# A nanobody against a phage head-tail connector protein

The target is a phage gp6-like head-tail connector protein, or possibly one domain of it. Proteins of this family help join a phage's head to its tail.

Target sequence: MDIIALALPLVKARLNRLAGDTTLDGYLESRLRGVQQEMERTGIVLNAESPDDLMLLVDLTVWEYGNRDKAAGVPDWLRLRRRERWLHREEGTP

Starting nanobody: QVQLQESGGGLVQAGGSLRLSCAASGSTLRLETAGWYRQAPGKQREFVAISEGDVTVPAGSVKGRFTISRDNAKNTVYLQMNSLEPEDTAVYYCNVMLYKKSYWGQGTQVTVSA

The site was mostly helical. Target residues Leu6, Pro9, Leu10 and Ala13 formed a nonpolar strip ending at Arg14, with Pro51, Asp52 and Met55 nearby and Trp77 and Arg81 on another helical stretch. The 114-residue nanobody met this surface with its three binding loops, CDR1 to CDR3, and part of its framework. Numbering runs sequentially along each chain and follows no antibody scheme.

All structures here were computed, and every verdict on binding is a prediction drawn from a modelled interface, with nothing measured. Each mutant was made from the running best, initially the starting nanobody, and compared with it.

## CDR3 and its neighbouring loops

The first mutant changed the binder's lysine 100 to leucine, which was predicted to be harmless but no help. In this CDR3 position, leucine lay against the target's Trp77 just as lysine had, so a positive charge seemed unnecessary for that contact. Elsewhere, binder Met97 reached target Asp52, while binder Thr33 lost its hydrogen bond to target Arg14. The lysine stayed.

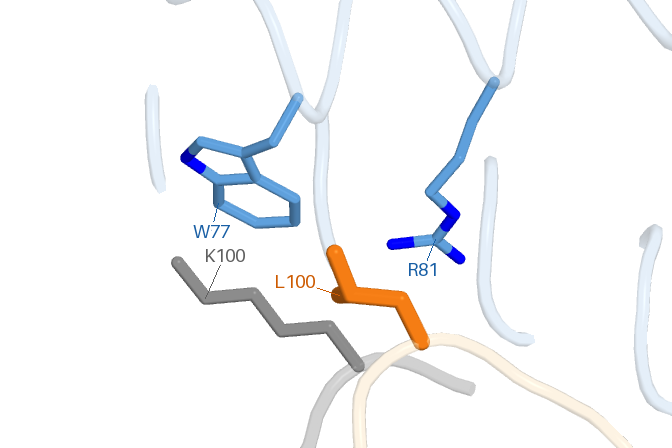
Lysine 100 to leucine near target Trp77 and Arg81, with the old side chain gray, the new one orange and target residues blue, as in all the close-ups. The close-ups each come from a single predicted structure, whose polar contacts are dashed; the discussion ignores those that don't recur across predictions.

Changing threonine 33 to tyrosine together with valine 55 to threonine gave a far poorer predicted binder. In CDR1, Thr33 had bonded to target Arg14 and touched target Met55. In CDR2, the binder's Val55 had covered target Pro9 and Ala13. The mutant could not be placed reliably on the target. A bulky ring or a hydroxyl on the nonpolar strip might have been responsible, but neither was tested alone.

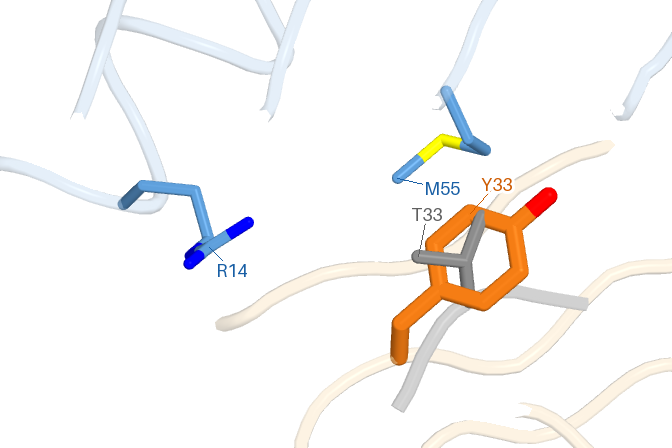
Threonine 33 to tyrosine, with target Arg14 and Met55.

Serine 102 to aspartate was predicted to be very harmful. The CDR3 serine had formed a hydrogen bond with the target's Asp52, and without it no convincing complex emerged. Aspartate probably set one negative charge against another while removing the hydrogen bond donor.

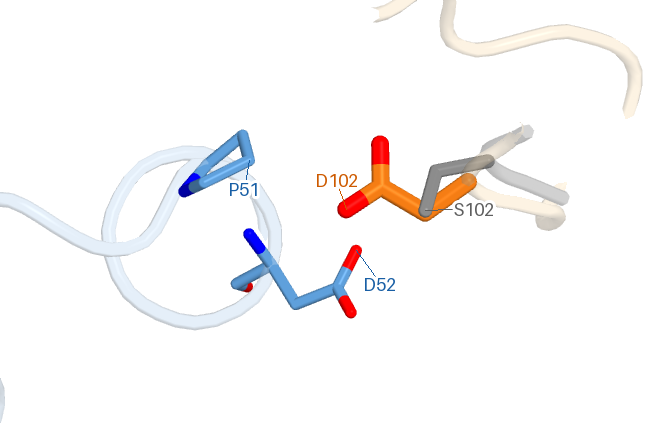
Serine 102 to aspartate, laid onto the earlier design's pose, with target Pro51 and Asp52.

With asparagine 95 changed to proline, the nanobody underperformed in silico. Both residues, at the base of CDR3, rested on the target's Pro51. The loop made some new contacts, including binder Lys100 with target Arg81, but the bond from binder Thr33 to target Arg14 disappeared. Proline restricts the backbone and may have shifted how the binder sat.

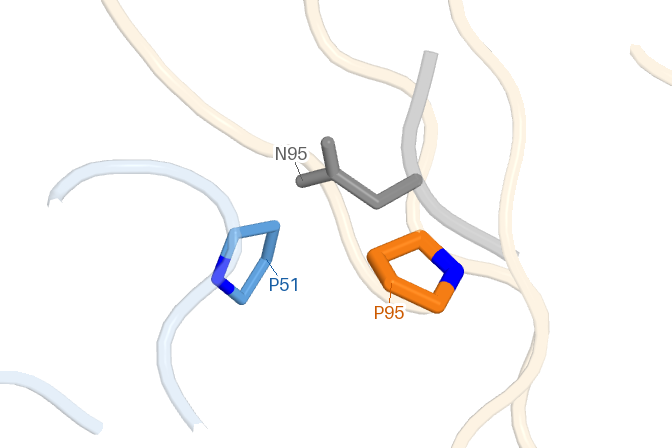
Asparagine 95 to proline, with target Pro51.

Lysine 100 to histidine produced a better predicted binder, which became the running best. Histidine kept the contact with target Trp77, and no new partner appeared to account for the gain. Its flat ring may have suited the tryptophan better than the aliphatic side chains of lysine or leucine did.

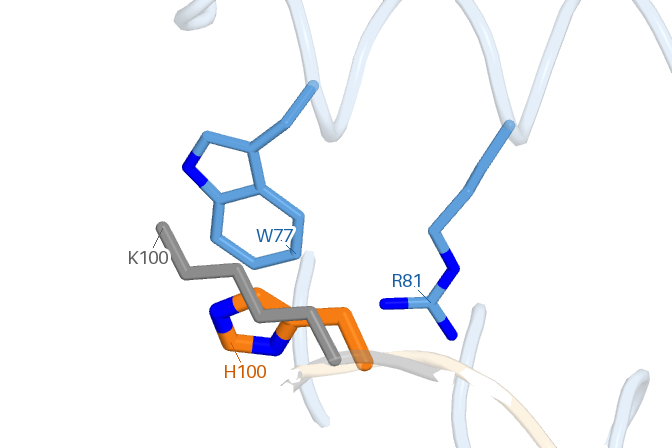
Lysine 100 to histidine, with target Trp77 and Arg81.

## Around the target's Pro51, Asp52 and Leu6

The mutant carrying asparagine 95 to valine underperformed the new running best in silico. Valine only grazed target Pro51, where asparagine had fitted closely, and a new contact between binder Tyr37 and target Glu49 did not make up the difference. Shape appeared to matter more here than a nonpolar surface.

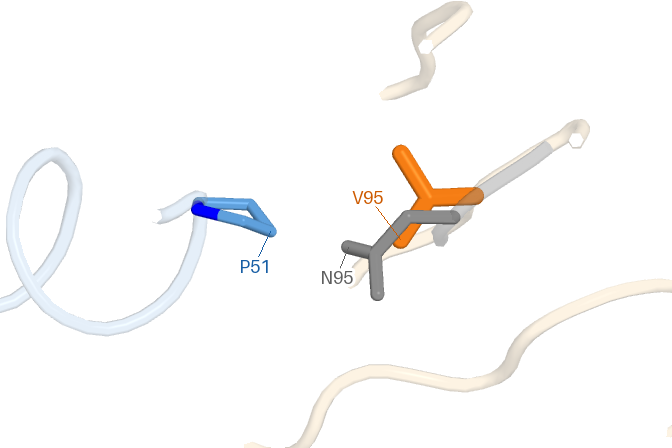
Asparagine 95 to valine, with target Pro51.

Changing methionine 97 to glutamate was predicted to do serious harm. This CDR3 methionine had leaned on the target's Met55, a pairing of flexible nonpolar side chains. The mutant had no dependable binding pose. Burying a charge there, close to the target's acidic Asp52, would probably be costly.

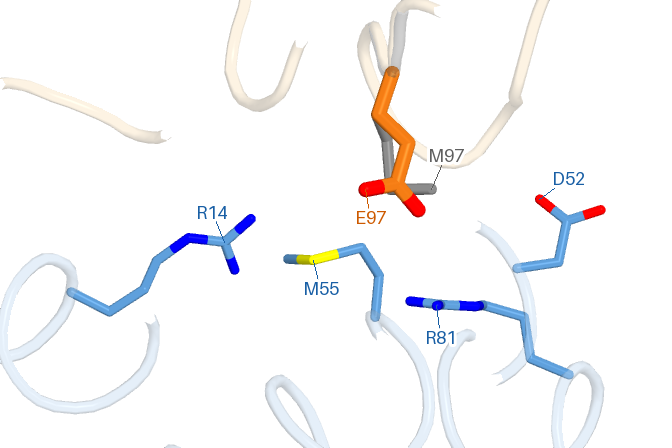
Methionine 97 to glutamate, laid onto the earlier design's pose, with target Arg14, Asp52, Met55 and Arg81.

Valine 57 to leucine, in CDR2, made a much poorer predicted binder. Leucine touched target Leu6 and Pro9 as valine had, and the only contact lost was between binder Phe47 and target Met1. That hardly explains so large a drop, although the longer side chain may have disturbed a close fit.

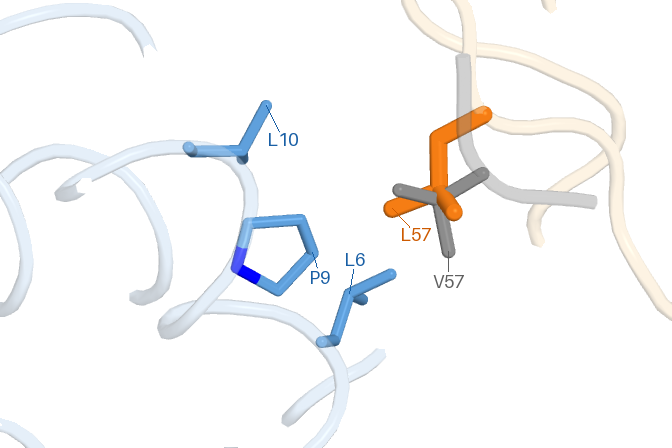
Valine 57 to leucine, with target Leu6, Pro9 and Leu10.

When asparagine 95 was changed to serine, the mutant underperformed badly in silico. The shorter serine scarcely reached target Pro51. Binder Ser102 gained a backbone hydrogen bond with target Asp52, but binder Thr33 lost its bond to target Arg14, and binder Glu52 left target Ala13. Polarity alone evidently could not replace asparagine.

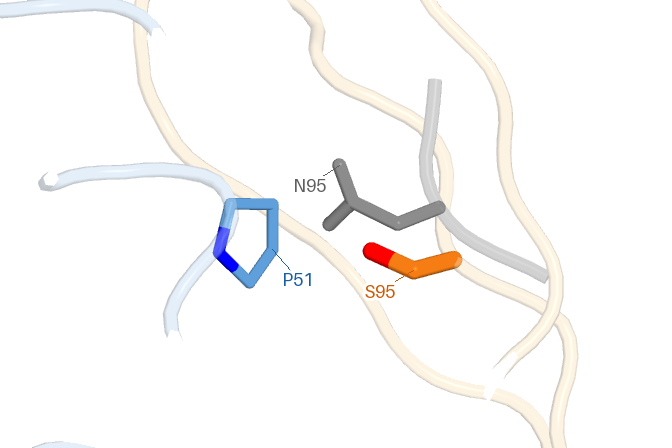
Asparagine 95 to serine, with target Pro51.

Serine 102 to threonine was predicted to be harmful. Threonine preserved the hydrogen bond to target Asp52 and also pressed against that residue, so the contacts offered no obvious explanation. The added methyl group may have crowded the site.

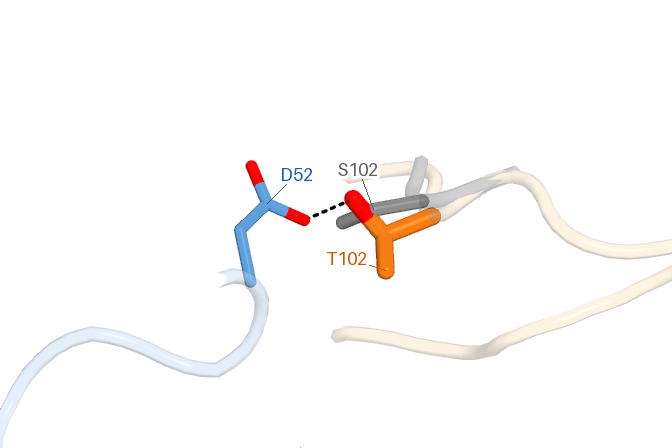
Serine 102 to threonine, with target Asp52.

A far poorer predicted binder came from changing serine 102 to histidine. Serine's bond to target Asp52 gave way to a model with no trustworthy placement. Histidine can donate a hydrogen bond too, so its bulk was the likelier problem, consistent with the threonine result.

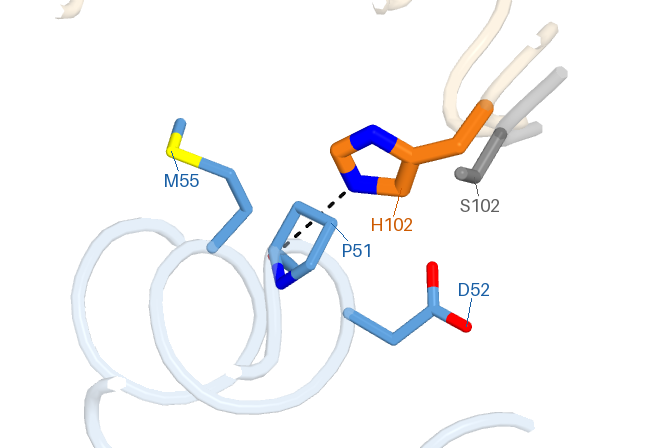
Serine 102 to histidine, with target Pro51, Asp52 and Met55.

The change of valine 57 to proline underperformed in silico. Proline touched target Pro9 and Leu10 instead of Leu6 and Pro9, and binder Phe47 again lost target Met1. Both replacements were nonpolar, suggesting that valine's particular shape helped seat this edge of the interface.

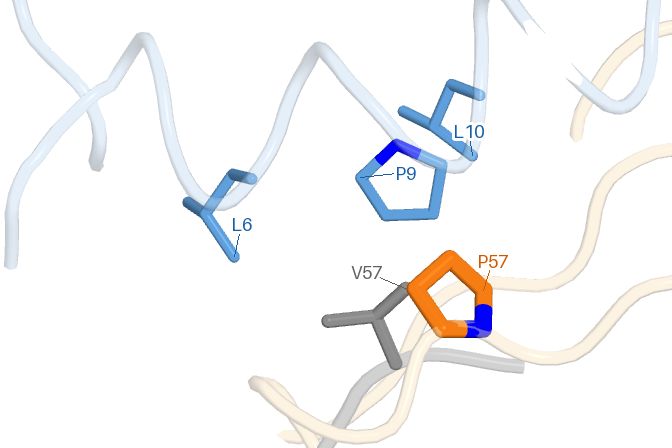
Valine 57 to proline, with target Leu6, Pro9 and Leu10.

Asparagine 95 to phenylalanine was predicted to be severely harmful. The ring still met target Pro51, and binder Val57 gained target Leu10. However, binder Thr33 lost its bond to target Arg14, and binder Glu52 no longer lay against target Ala13 or Arg14. The large ring may have tilted the binder away from that helix.

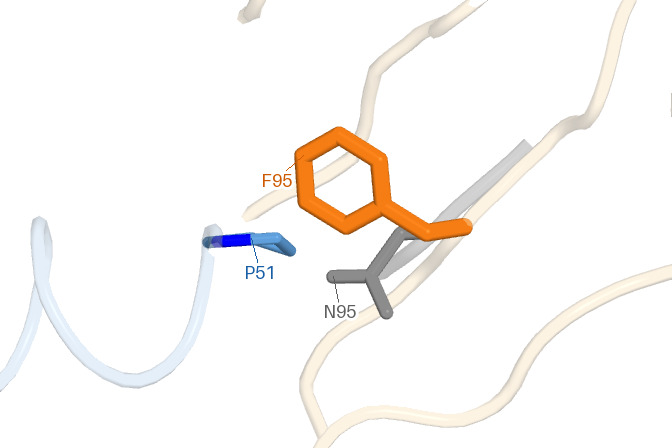
Asparagine 95 to phenylalanine, with target Pro51.

## CDR2 and the helix bearing Arg14

Glutamate 52 to glutamine, combined with serine 102 to arginine, underperformed by a wide margin in silico. The binder's Glu52 had formed a salt bridge with target Arg14, and its Ser102 had bonded to target Asp52. No reliable complex was obtained. Arginine might seem a natural partner for aspartate, yet its size could have been a problem, as suspected for histidine. The simultaneous loss of the salt bridge left the cause unresolved.

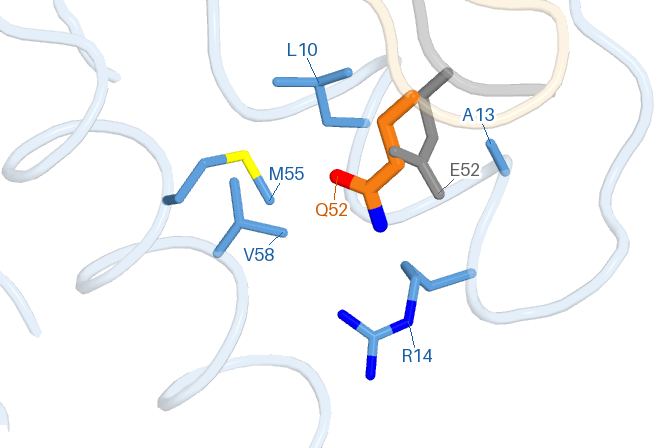
Glutamate 52 to glutamine, with target Leu10, Ala13, Arg14, Met55 and Val58.

Threonine 33 to proline, combined with glutamate 52 to tyrosine, outperformed the running best in silico and replaced it. Pro33 kept threonine's contact with target Met55 but gave up the hydrogen bond to Arg14. Tyr52 traded the salt bridge for a hydrogen bond to that arginine and lay against target Leu10, Arg14 and Met55. Tyrosine can cover nonpolar surface while offering a polar tip, which plausibly suited this mixed patch, but the gain belonged to the pair.

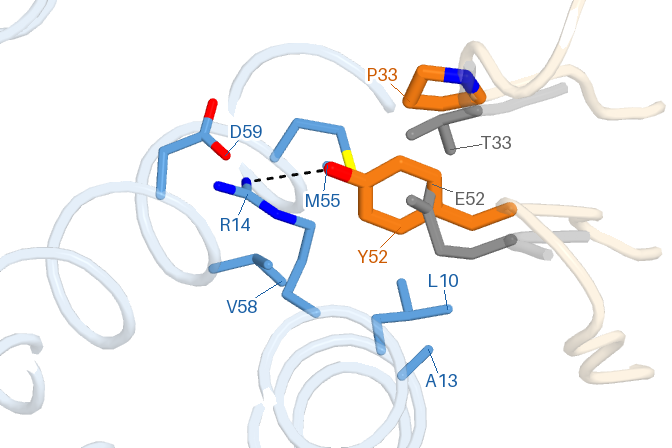
Glutamate 52 to tyrosine and threonine 33 to proline, with target Leu10, Ala13, Arg14, Met55, Val58 and Asp59.

Glycine 53 to leucine was predicted to be helpful and was carried forward into the running best. Glycine had made no lasting contact, whereas leucine settled against target Ala13 and Arg14, probably using the nonpolar stem of the arginine. Across the interface, binder His100 also gained a hydrogen bond to target Arg81.

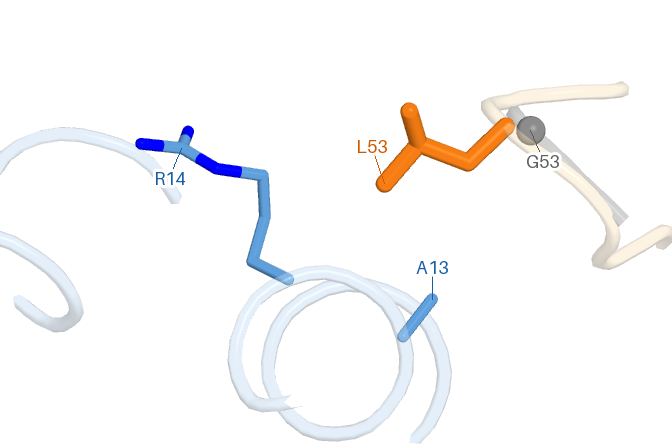
Glycine 53 to leucine, with target Ala13 and Arg14.

Changing the binder's valine 55 to alanine gave neither a better nor a poorer predicted binder. Valine had covered target Pro9 and Ala13, while alanine merely brushed them and Leu10. That packing apparently contributed little in this design, though valine was retained.

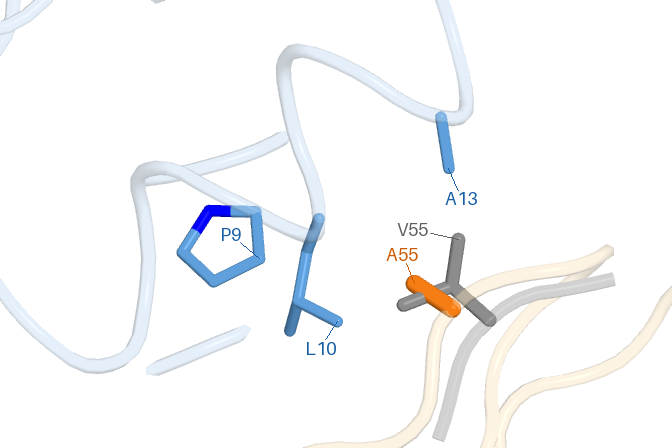
Valine 55 to alanine, with target Pro9, Leu10 and Ala13.

Proline 58 to tyrosine in CDR2, together with tyrosine 99 to arginine in CDR3, performed about like the running best in silico. Neither position held a stable contact with the target before or after, which probably explains the tolerance. Binder Val57 picked up target Leu10, but the changes were not kept.

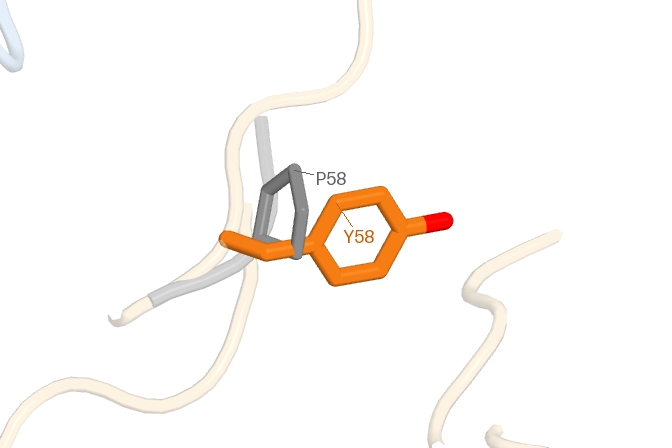
Proline 58 to tyrosine, with no target residue close enough to be drawn.

Tyrosine 52 to asparagine yielded a poorer predicted binder. Asparagine lost the hydrogen bond to target Arg14 and only skimmed the surface that the ring had covered. New contacts from binder Ile50 to target Leu54 and from binder Val57 to target Leu10 did not compensate. This supported a real role for tyrosine, without showing what Pro33 had contributed.

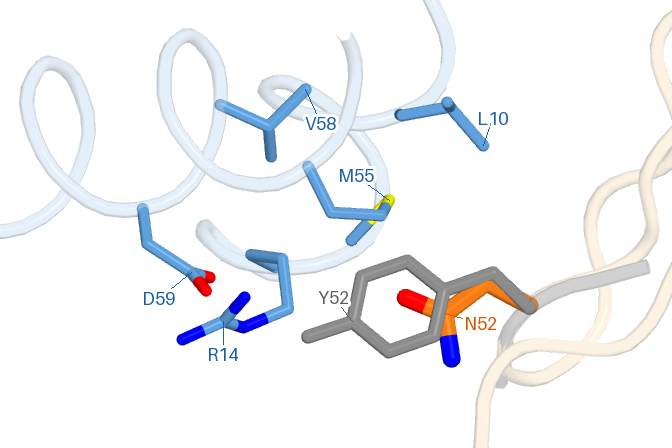
Tyrosine 52 to asparagine, with target Leu10, Arg14, Met55, Val58 and Asp59.

## The whole interface

The best design overall carried four changes: threonine 33 to proline, glutamate 52 to tyrosine, glycine 53 to leucine and lysine 100 to histidine. It far outperformed the starting nanobody in silico, and its interface was modelled with confidence.

Final nanobody: QVQLQESGGGLVQAGGSLRLSCAASGSTLRLEPAGWYRQAPGKQREFVAISYLDVTVPAGSVKGRFTISRDNAKNTVYLQMNSLEPEDTAVYYCNVMLYHKSYWGQGTQVTVSA

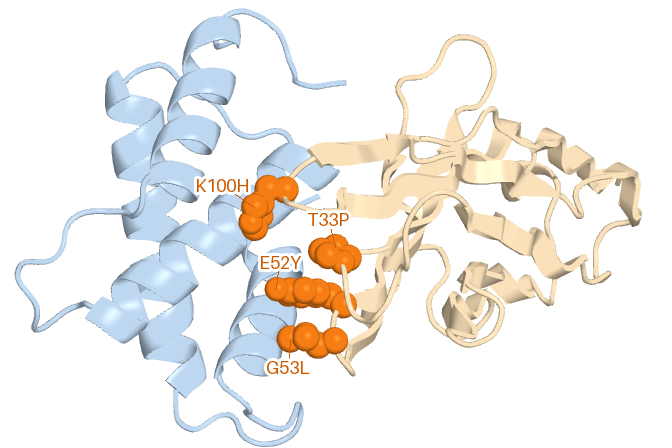
The final complex, with the target pale blue, the binder pale orange and the side chains that differ from the start as orange spheres.

Around the target's Leu10, Ala13, Arg14 and Met55, the predictions favored broad packing with a hydrogen bond to the arginine, and a salt bridge was not required. The binder supplied this with Tyr52, alongside Pro33, and with nonpolar Leu53 and Met97. Facing target Trp77 and Arg81, the preferred residue was His100, a ring able to form hydrogen bonds. The binder's framework completed the surface, with Tyr37 and Trp104 on target Pro51 and Phe47 on Met1, Leu6 and Glu49, though these were never varied.

Elsewhere the predictions favored an exact fit: the binder's mid-sized Asn95 against target Pro51, the small hydroxyl of Ser102 toward target Asp52, and compact Val57 by target Pro9. They argued against acidic residues at binder positions 97 and 102, extra bulk at 57, 95 and 102, and shorter side chains at 52 and 95. Binder positions 55, 58 and 99 appeared more forgiving.